# Mutating a minibinder against a site-specific integrase

The target is a site-specific integrase from Brevibacillus laterosporus, or possibly one domain of it. The site spans helices and loops rich in lysine, arginine and histidine, with some acidic and hydrophobic residues among them.

Target sequence: MSKQSIQDYTKVVGFHTPTVHKAILSILKERGGASKNTATSYQQHIEQFFGYTRRKKINELHSDDLIVTRQEVVEYRDYLVNLTDKFGKKRYTNSSINTKIYAMKSLYDFLPDYKYQVDSSVFKLIPLKAKDSKPIGFLNWNEMQQIIRKVKEQRKGWEKSIILTLAAQTAIRKDALFNLERAGVLLLNDVPIIKAYDKRGILDTKPIPIPIYNELMEFIKVHGERERVFTIRSQATLNNTIAKACEELQISKDRKITFHSFKKGSVDTTQKVFKDVKITQQHANHANPSTTLNIYTDSIHDYKMMPSFLLGQEIDLSKLEEMTKEEIINVIQGLDMGIKAEIARKINK

Starting minibinder, 84 residues: SEEEEIKETMEAHVKFVRENLDNLDEIPDEEARKSLKLYAFLLLEIYEDYKASGGKIDEDDAEDAEWYGEQVAAGLYSYLGIPP

All structures and binding effects here are computed, and none is measured. Each mutant alters the working design, meaning the best binder so far. At first this is the starting sequence, which has no reliable placement on the target.

Mutant 1. With E59D and D60E, the binder is predicted to outperform the starting design, and it becomes the working design. It now docks in a defined way. On helix 3, binder E60 forms a salt bridge with target K263 and a hydrogen bond to the K174 backbone, despite the nearby negative charge of target D175. Binder D59 only grazes target K199. Glutamate's extra reach may explain the gain, though neither mutation is tested alone.

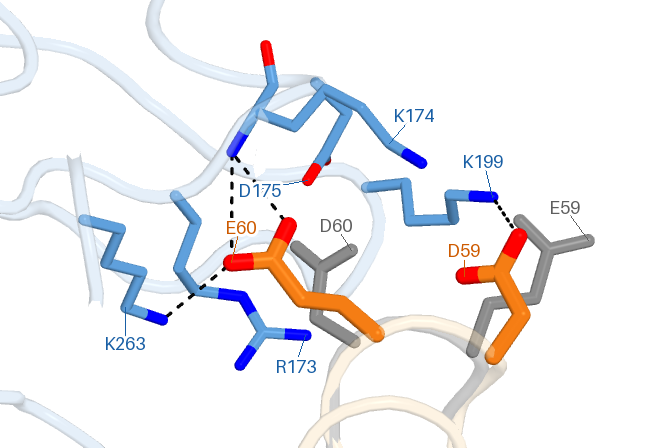
D60E and E59D, with old side chains in gray overlaid on the new pose, new ones in orange, and target R173, K174, D175, K199 and K263 in blue. In every panel, a dashed line is a polar contact in that particular model; the description keeps to bonds found in a majority of the models.

Mutant 2. Modelled with the target, the D59E and W67Y mutant appears to be a weaker binder and is set aside. Binder W67 had rested against target F138 and K264. The smaller ring may fit there less well, but the mutant cannot be placed reliably, so its contacts are unknown.

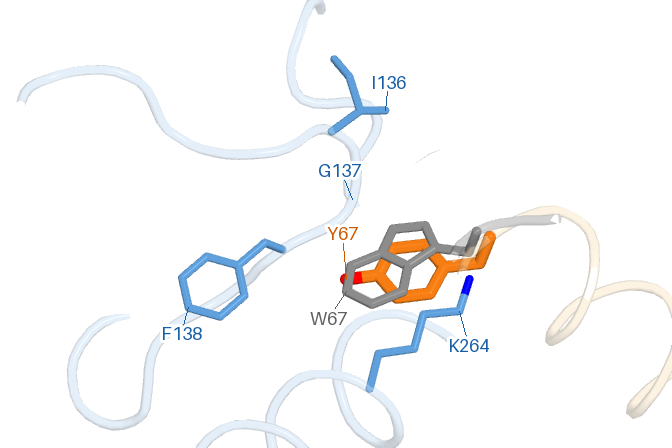
W67Y beside target I136, G137, F138 and K264.

Mutant 3. With K34E and E45P in helix 2, predicted binding is stronger, and both are kept. Binder position 34 makes no lasting contact before or after, while P45 retains only a trace of the glutamate's packing on target Q281 and none on A287. Binder Y77 also loses target N98 and Y102. These contacts do not explain the gain.

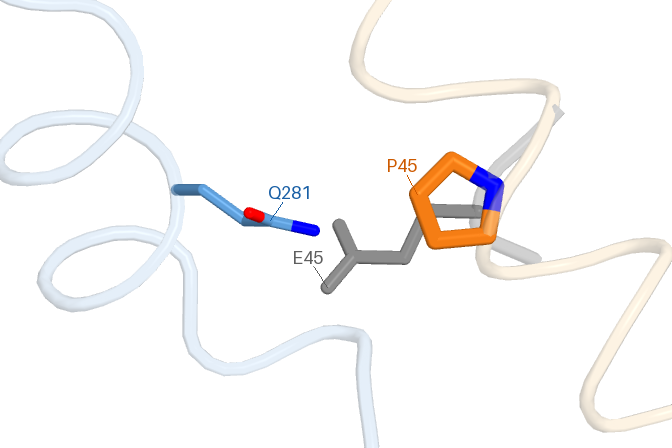
E45P near target Q281, with the old binder overlaid on the new pose.

Mutant 4. Consider E63D and W67Y: predicted affinity falls far below that of the working design. The shorter binder D63 loses the salt bridge to target K174. Binder Y67 still meets target K264, but lacks tryptophan's packing on F138 and its hydrogen bond to the I136 backbone. Either mutation could be responsible, and neither is kept.

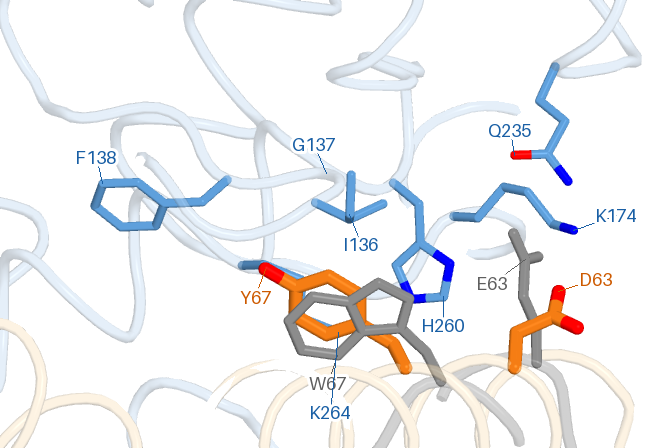
W67Y and E63D among target I136, F138, K174, H260 and K264.

Mutant 5. The expected effect of I46E and E60Y on affinity is strongly detrimental, so both are dropped. No dependable pose remains. Binder I46 had offered a hydrophobic surface to target H286, and binder E60 a negative charge to target K263. The replacements plausibly mismatch both partners.

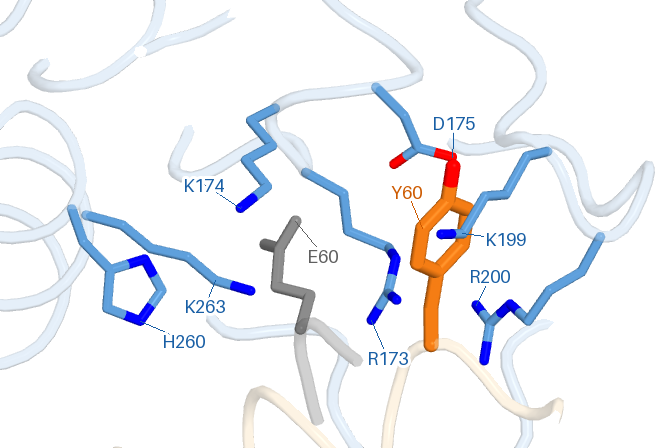
E60Y overlaid on the earlier pose, near target R173, K174, H260 and K263.

Mutant 6. Carrying D58S and L80A, the binder is predicted to underperform the working design, which stays. Serine in the binder's loop cannot keep aspartate's salt bridge to target R173, and binder D61 loses its bridge to target R200. L80A removes only a faint contact with target Y102, so the missing charge seems the likelier cause.

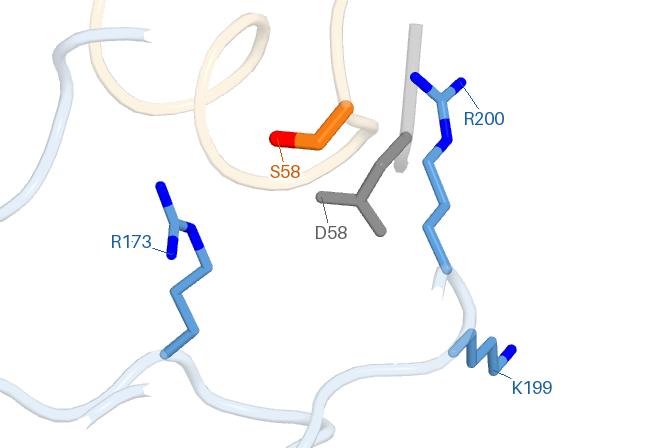
D58S beside target R173, K199 and R200.

Mutant 7. The modelled E26V and L80A mutant seems no different as a binder and is not adopted. Binder position 26, in helix 1, stays off the interface, and A80 again lacks contact. This points to D58S as the cause of the previous loss. The pose also shifts, breaking the bridges from binder E63 and D64 to target K174 and K264, so those may be dispensable in some arrangements.

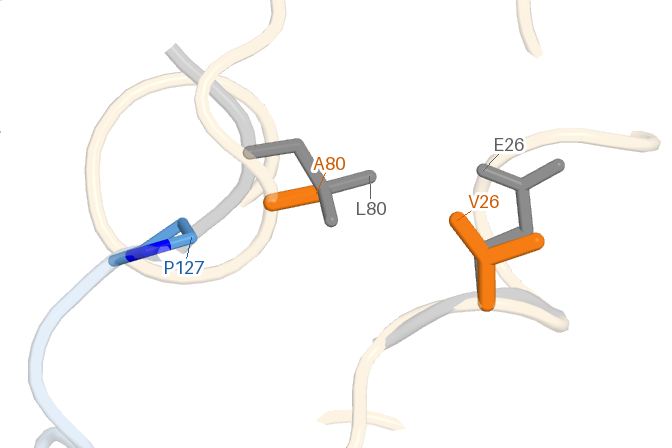
L80A and E26V, with target P127 drawn and the old binder overlaid on the new pose.

Mutant 8. With D29M and D64Y in place, computed binding is much weaker, and the pair is discarded. Binder loop position 29 has no stable contact either way. Binder D64 had paired with target K263 and K264 and hydrogen-bonded to H260 and H286. Tyrosine touches all four but keeps only the H260 bond, and binder E60 and E63 lose salt bridges too. A bulky neutral ring probably disrupts this charged cluster.

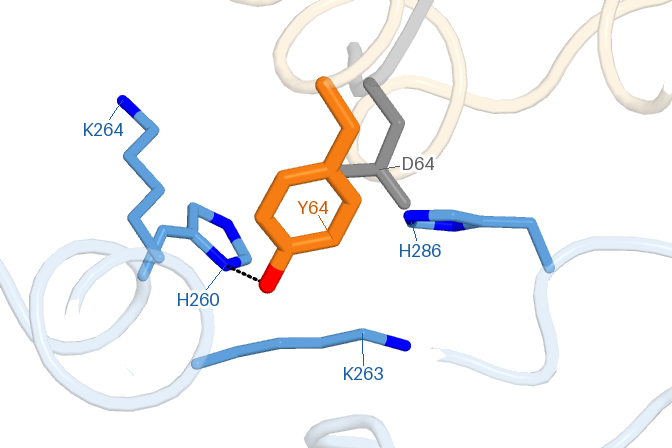
D64Y among target H260, K263, K264 and H286.

Mutant 9. Take F41Q and W67F: predicted affinity is sharply lowered, and the working design stands. Binder Q41 keeps target V277 but loses Q281. Binder F67, which has no ring NH to donate, loses the bond to target I136 as well as the packing on F138. Both mutations may contribute.

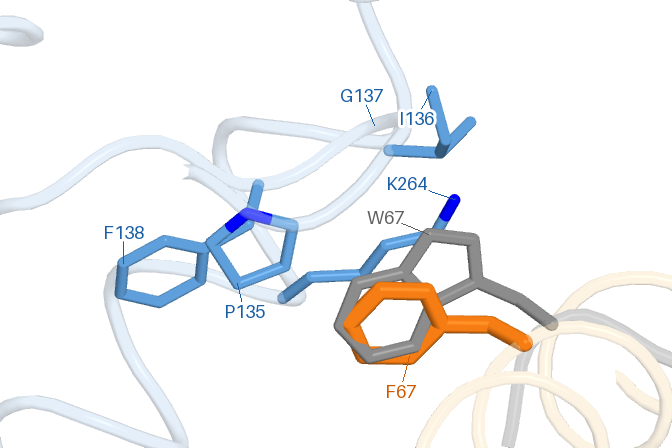
W67F beside target P135, I136, G137, F138 and K264.

Mutant 10. For Y39H and W67Y, the computed effect on affinity is very unfavorable, and neither is retained. Binder H39 preserves the hydrogen bond to target D268, although binder S35 loses its own and binder I46 leaves target H286. Binder Y67 again misses target I136 and F138, adding to the case for tryptophan.

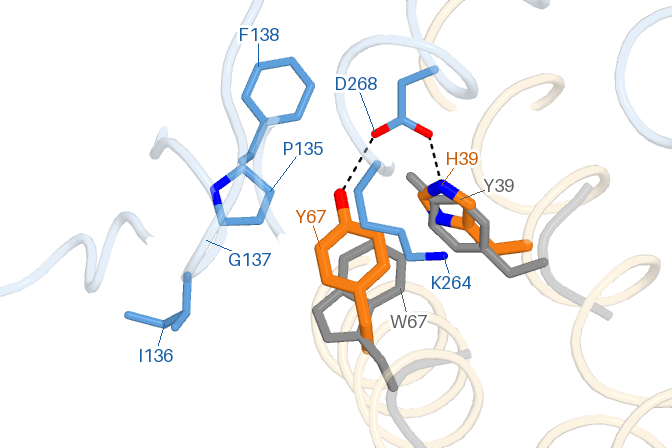
W67Y and Y39H with target I136, F138, K264 and D268.

Mutant 11. With W67V and G81L, the binder is expected to fall short of the working design and is passed over. Binder V67 loses the bond to target I136 but still meets F138 and K264, perhaps why this setback is milder than the last two. Binder L81 gives up glycine's light contact with target T99 and Y102, and binder D64 loses its bridge to target K264.

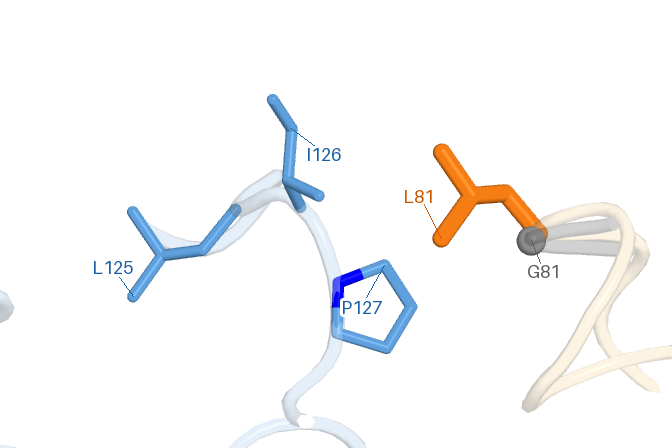
G81L near target L125, I126 and P127, with the old binder overlaid on the new pose.

Mutant 12. In the modelled complex, the Y68T and G81I mutant looks a far weaker binder and is dropped. Binder Y68 had lain against target K264 and H286, hydrogen-bonding to the latter, and threonine reaches neither. The pose shifts, and binder S35 and Y39 lose their bonds to target D268. New contacts, including binder I81 against target K124, apparently do not compensate.

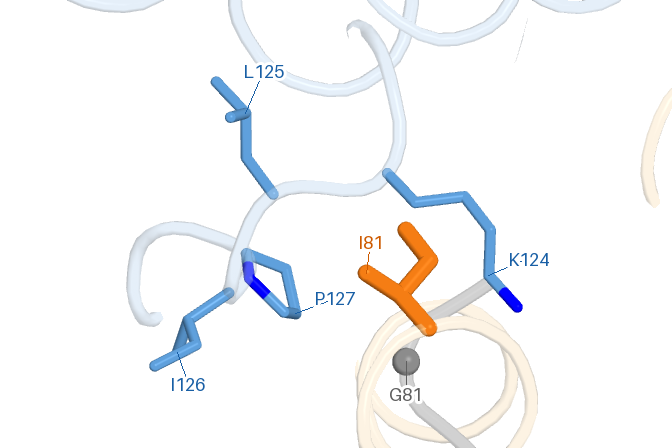
G81I near target K124, L125, I126 and P127, with the old binder overlaid on the new pose.

Mutant 13. With D64W and Y79I, predicted binding is weaker, so the working design is unchanged. Binder W64 rests on target K263, K264 and H286 without aspartate's salt bridges or hydrogen bonds. Binder position 79 trades packing on target A130 for a glancing contact with P127. As with D64Y, bulk seems a poor substitute for charge.

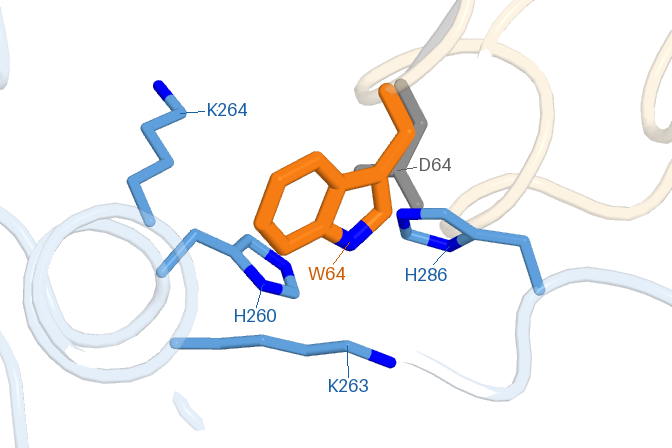
D64W among target H260, K263, K264 and H286.

Mutant 14. Consider D49A and Y77A: predicted affinity is raised, and both join the working design. Binder position 49 exchanges a hydrogen bond to the target N288 backbone for packing along A287, N288 and P289, while position 77 remains marginal. Binder S35 gains a hydrogen bond to target K272, and binder D61 one to the target A287 backbone. Alanine may let helix 2 settle against this loop, though the two mutations' effects cannot be separated.

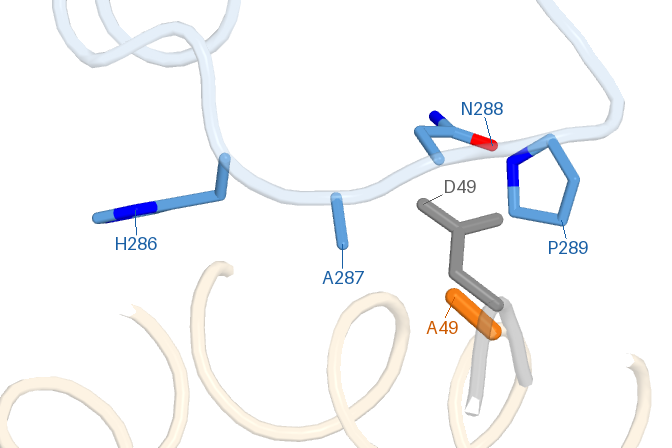
D49A beside target H286, A287, N288 and P289.

Mutant 15. The predicted effect of Y79S and I82V on affinity is severely detrimental, and they are left out. Binder position 79 still bonds to target N98 through its own backbone, and binder V82 still touches target Y102. Both side chains shrink, but the contacts leave the drop unexplained.

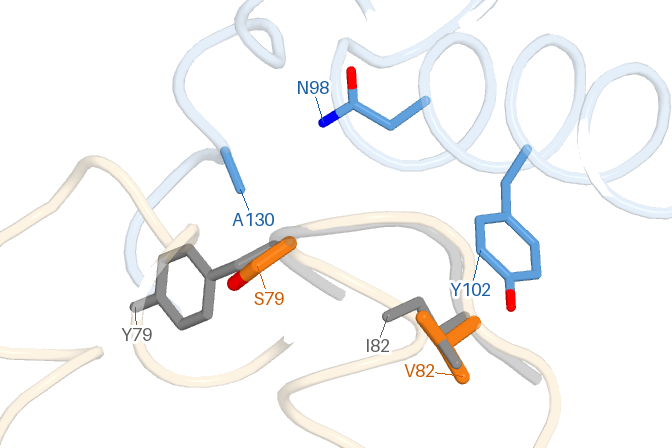
Y79S and I82V with target N98, Y102 and A130.

Mutant 16. Given L42N and I82M, the binder is predicted to perform far below the working design, and neither is kept. Binder N42 retains target H286 but loses Q281, while binder M82 stays on target Y102. The recently gained contacts of binder S35 and D61 disappear. Polar asparagine may be unable to replace leucine's hydrophobic packing, although I82M could share the blame.

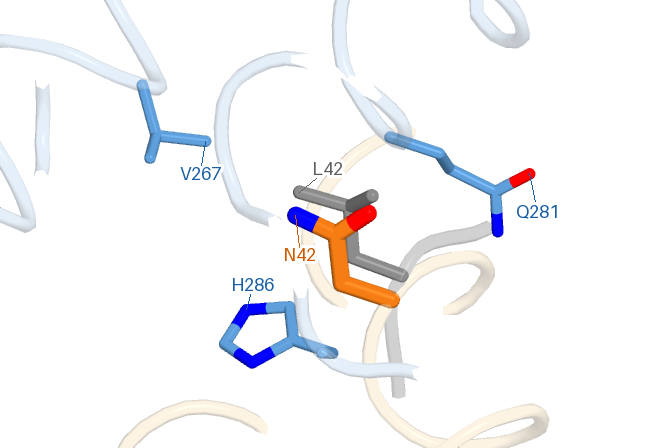
L42N near target V267, Q281 and H286.

The best design overall is mutant 14, carrying K34E, E45P, D49A, E59D, D60E and Y77A. It has a confidently modelled interface and is predicted to bind far better than the start.

Final sequence: SEEEEIKETMEAHVKFVRENLDNLDEIPDEEARESLKLYAFLLLPIYEAYKASGGKIDDEDAEDAEWYGEQVAAGLASYLGIPP

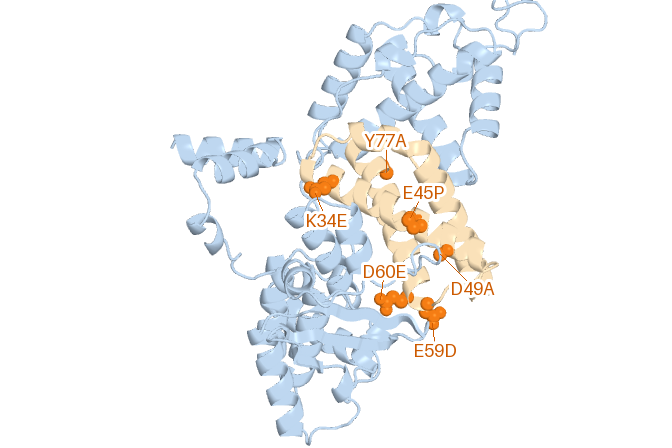
The final complex, with the target in pale blue, the binder in pale orange and side chains that differ from the start as orange spheres.

Against this target, the predictions favor an acidic stretch facing the basic cluster. Binder D58 and D61 pair with target R173, D59 with target K199, E60 with target K263, E63 with target K174, and D64 with target K263 and K264. Further along helix 3, they favor aromatic side chains that also hydrogen-bond: binder W67 at target I136 and F138, and binder Y68 at target H286.

On the binder's helix 2, the favored pattern is hydrophobic F41, L42 and I46 against target Q281 and H286, a small A49 beside the target loop, and hydroxyls from S35 and Y39 toward target D268. Because mutations come in pairs, each preference is an inference. The predictions argue against removing the charge at binder position 58, placing aromatics at 60 or 64, shrinking 67 or 68, shrinking 79 and 82 together, and making 41, 42 or 46 polar.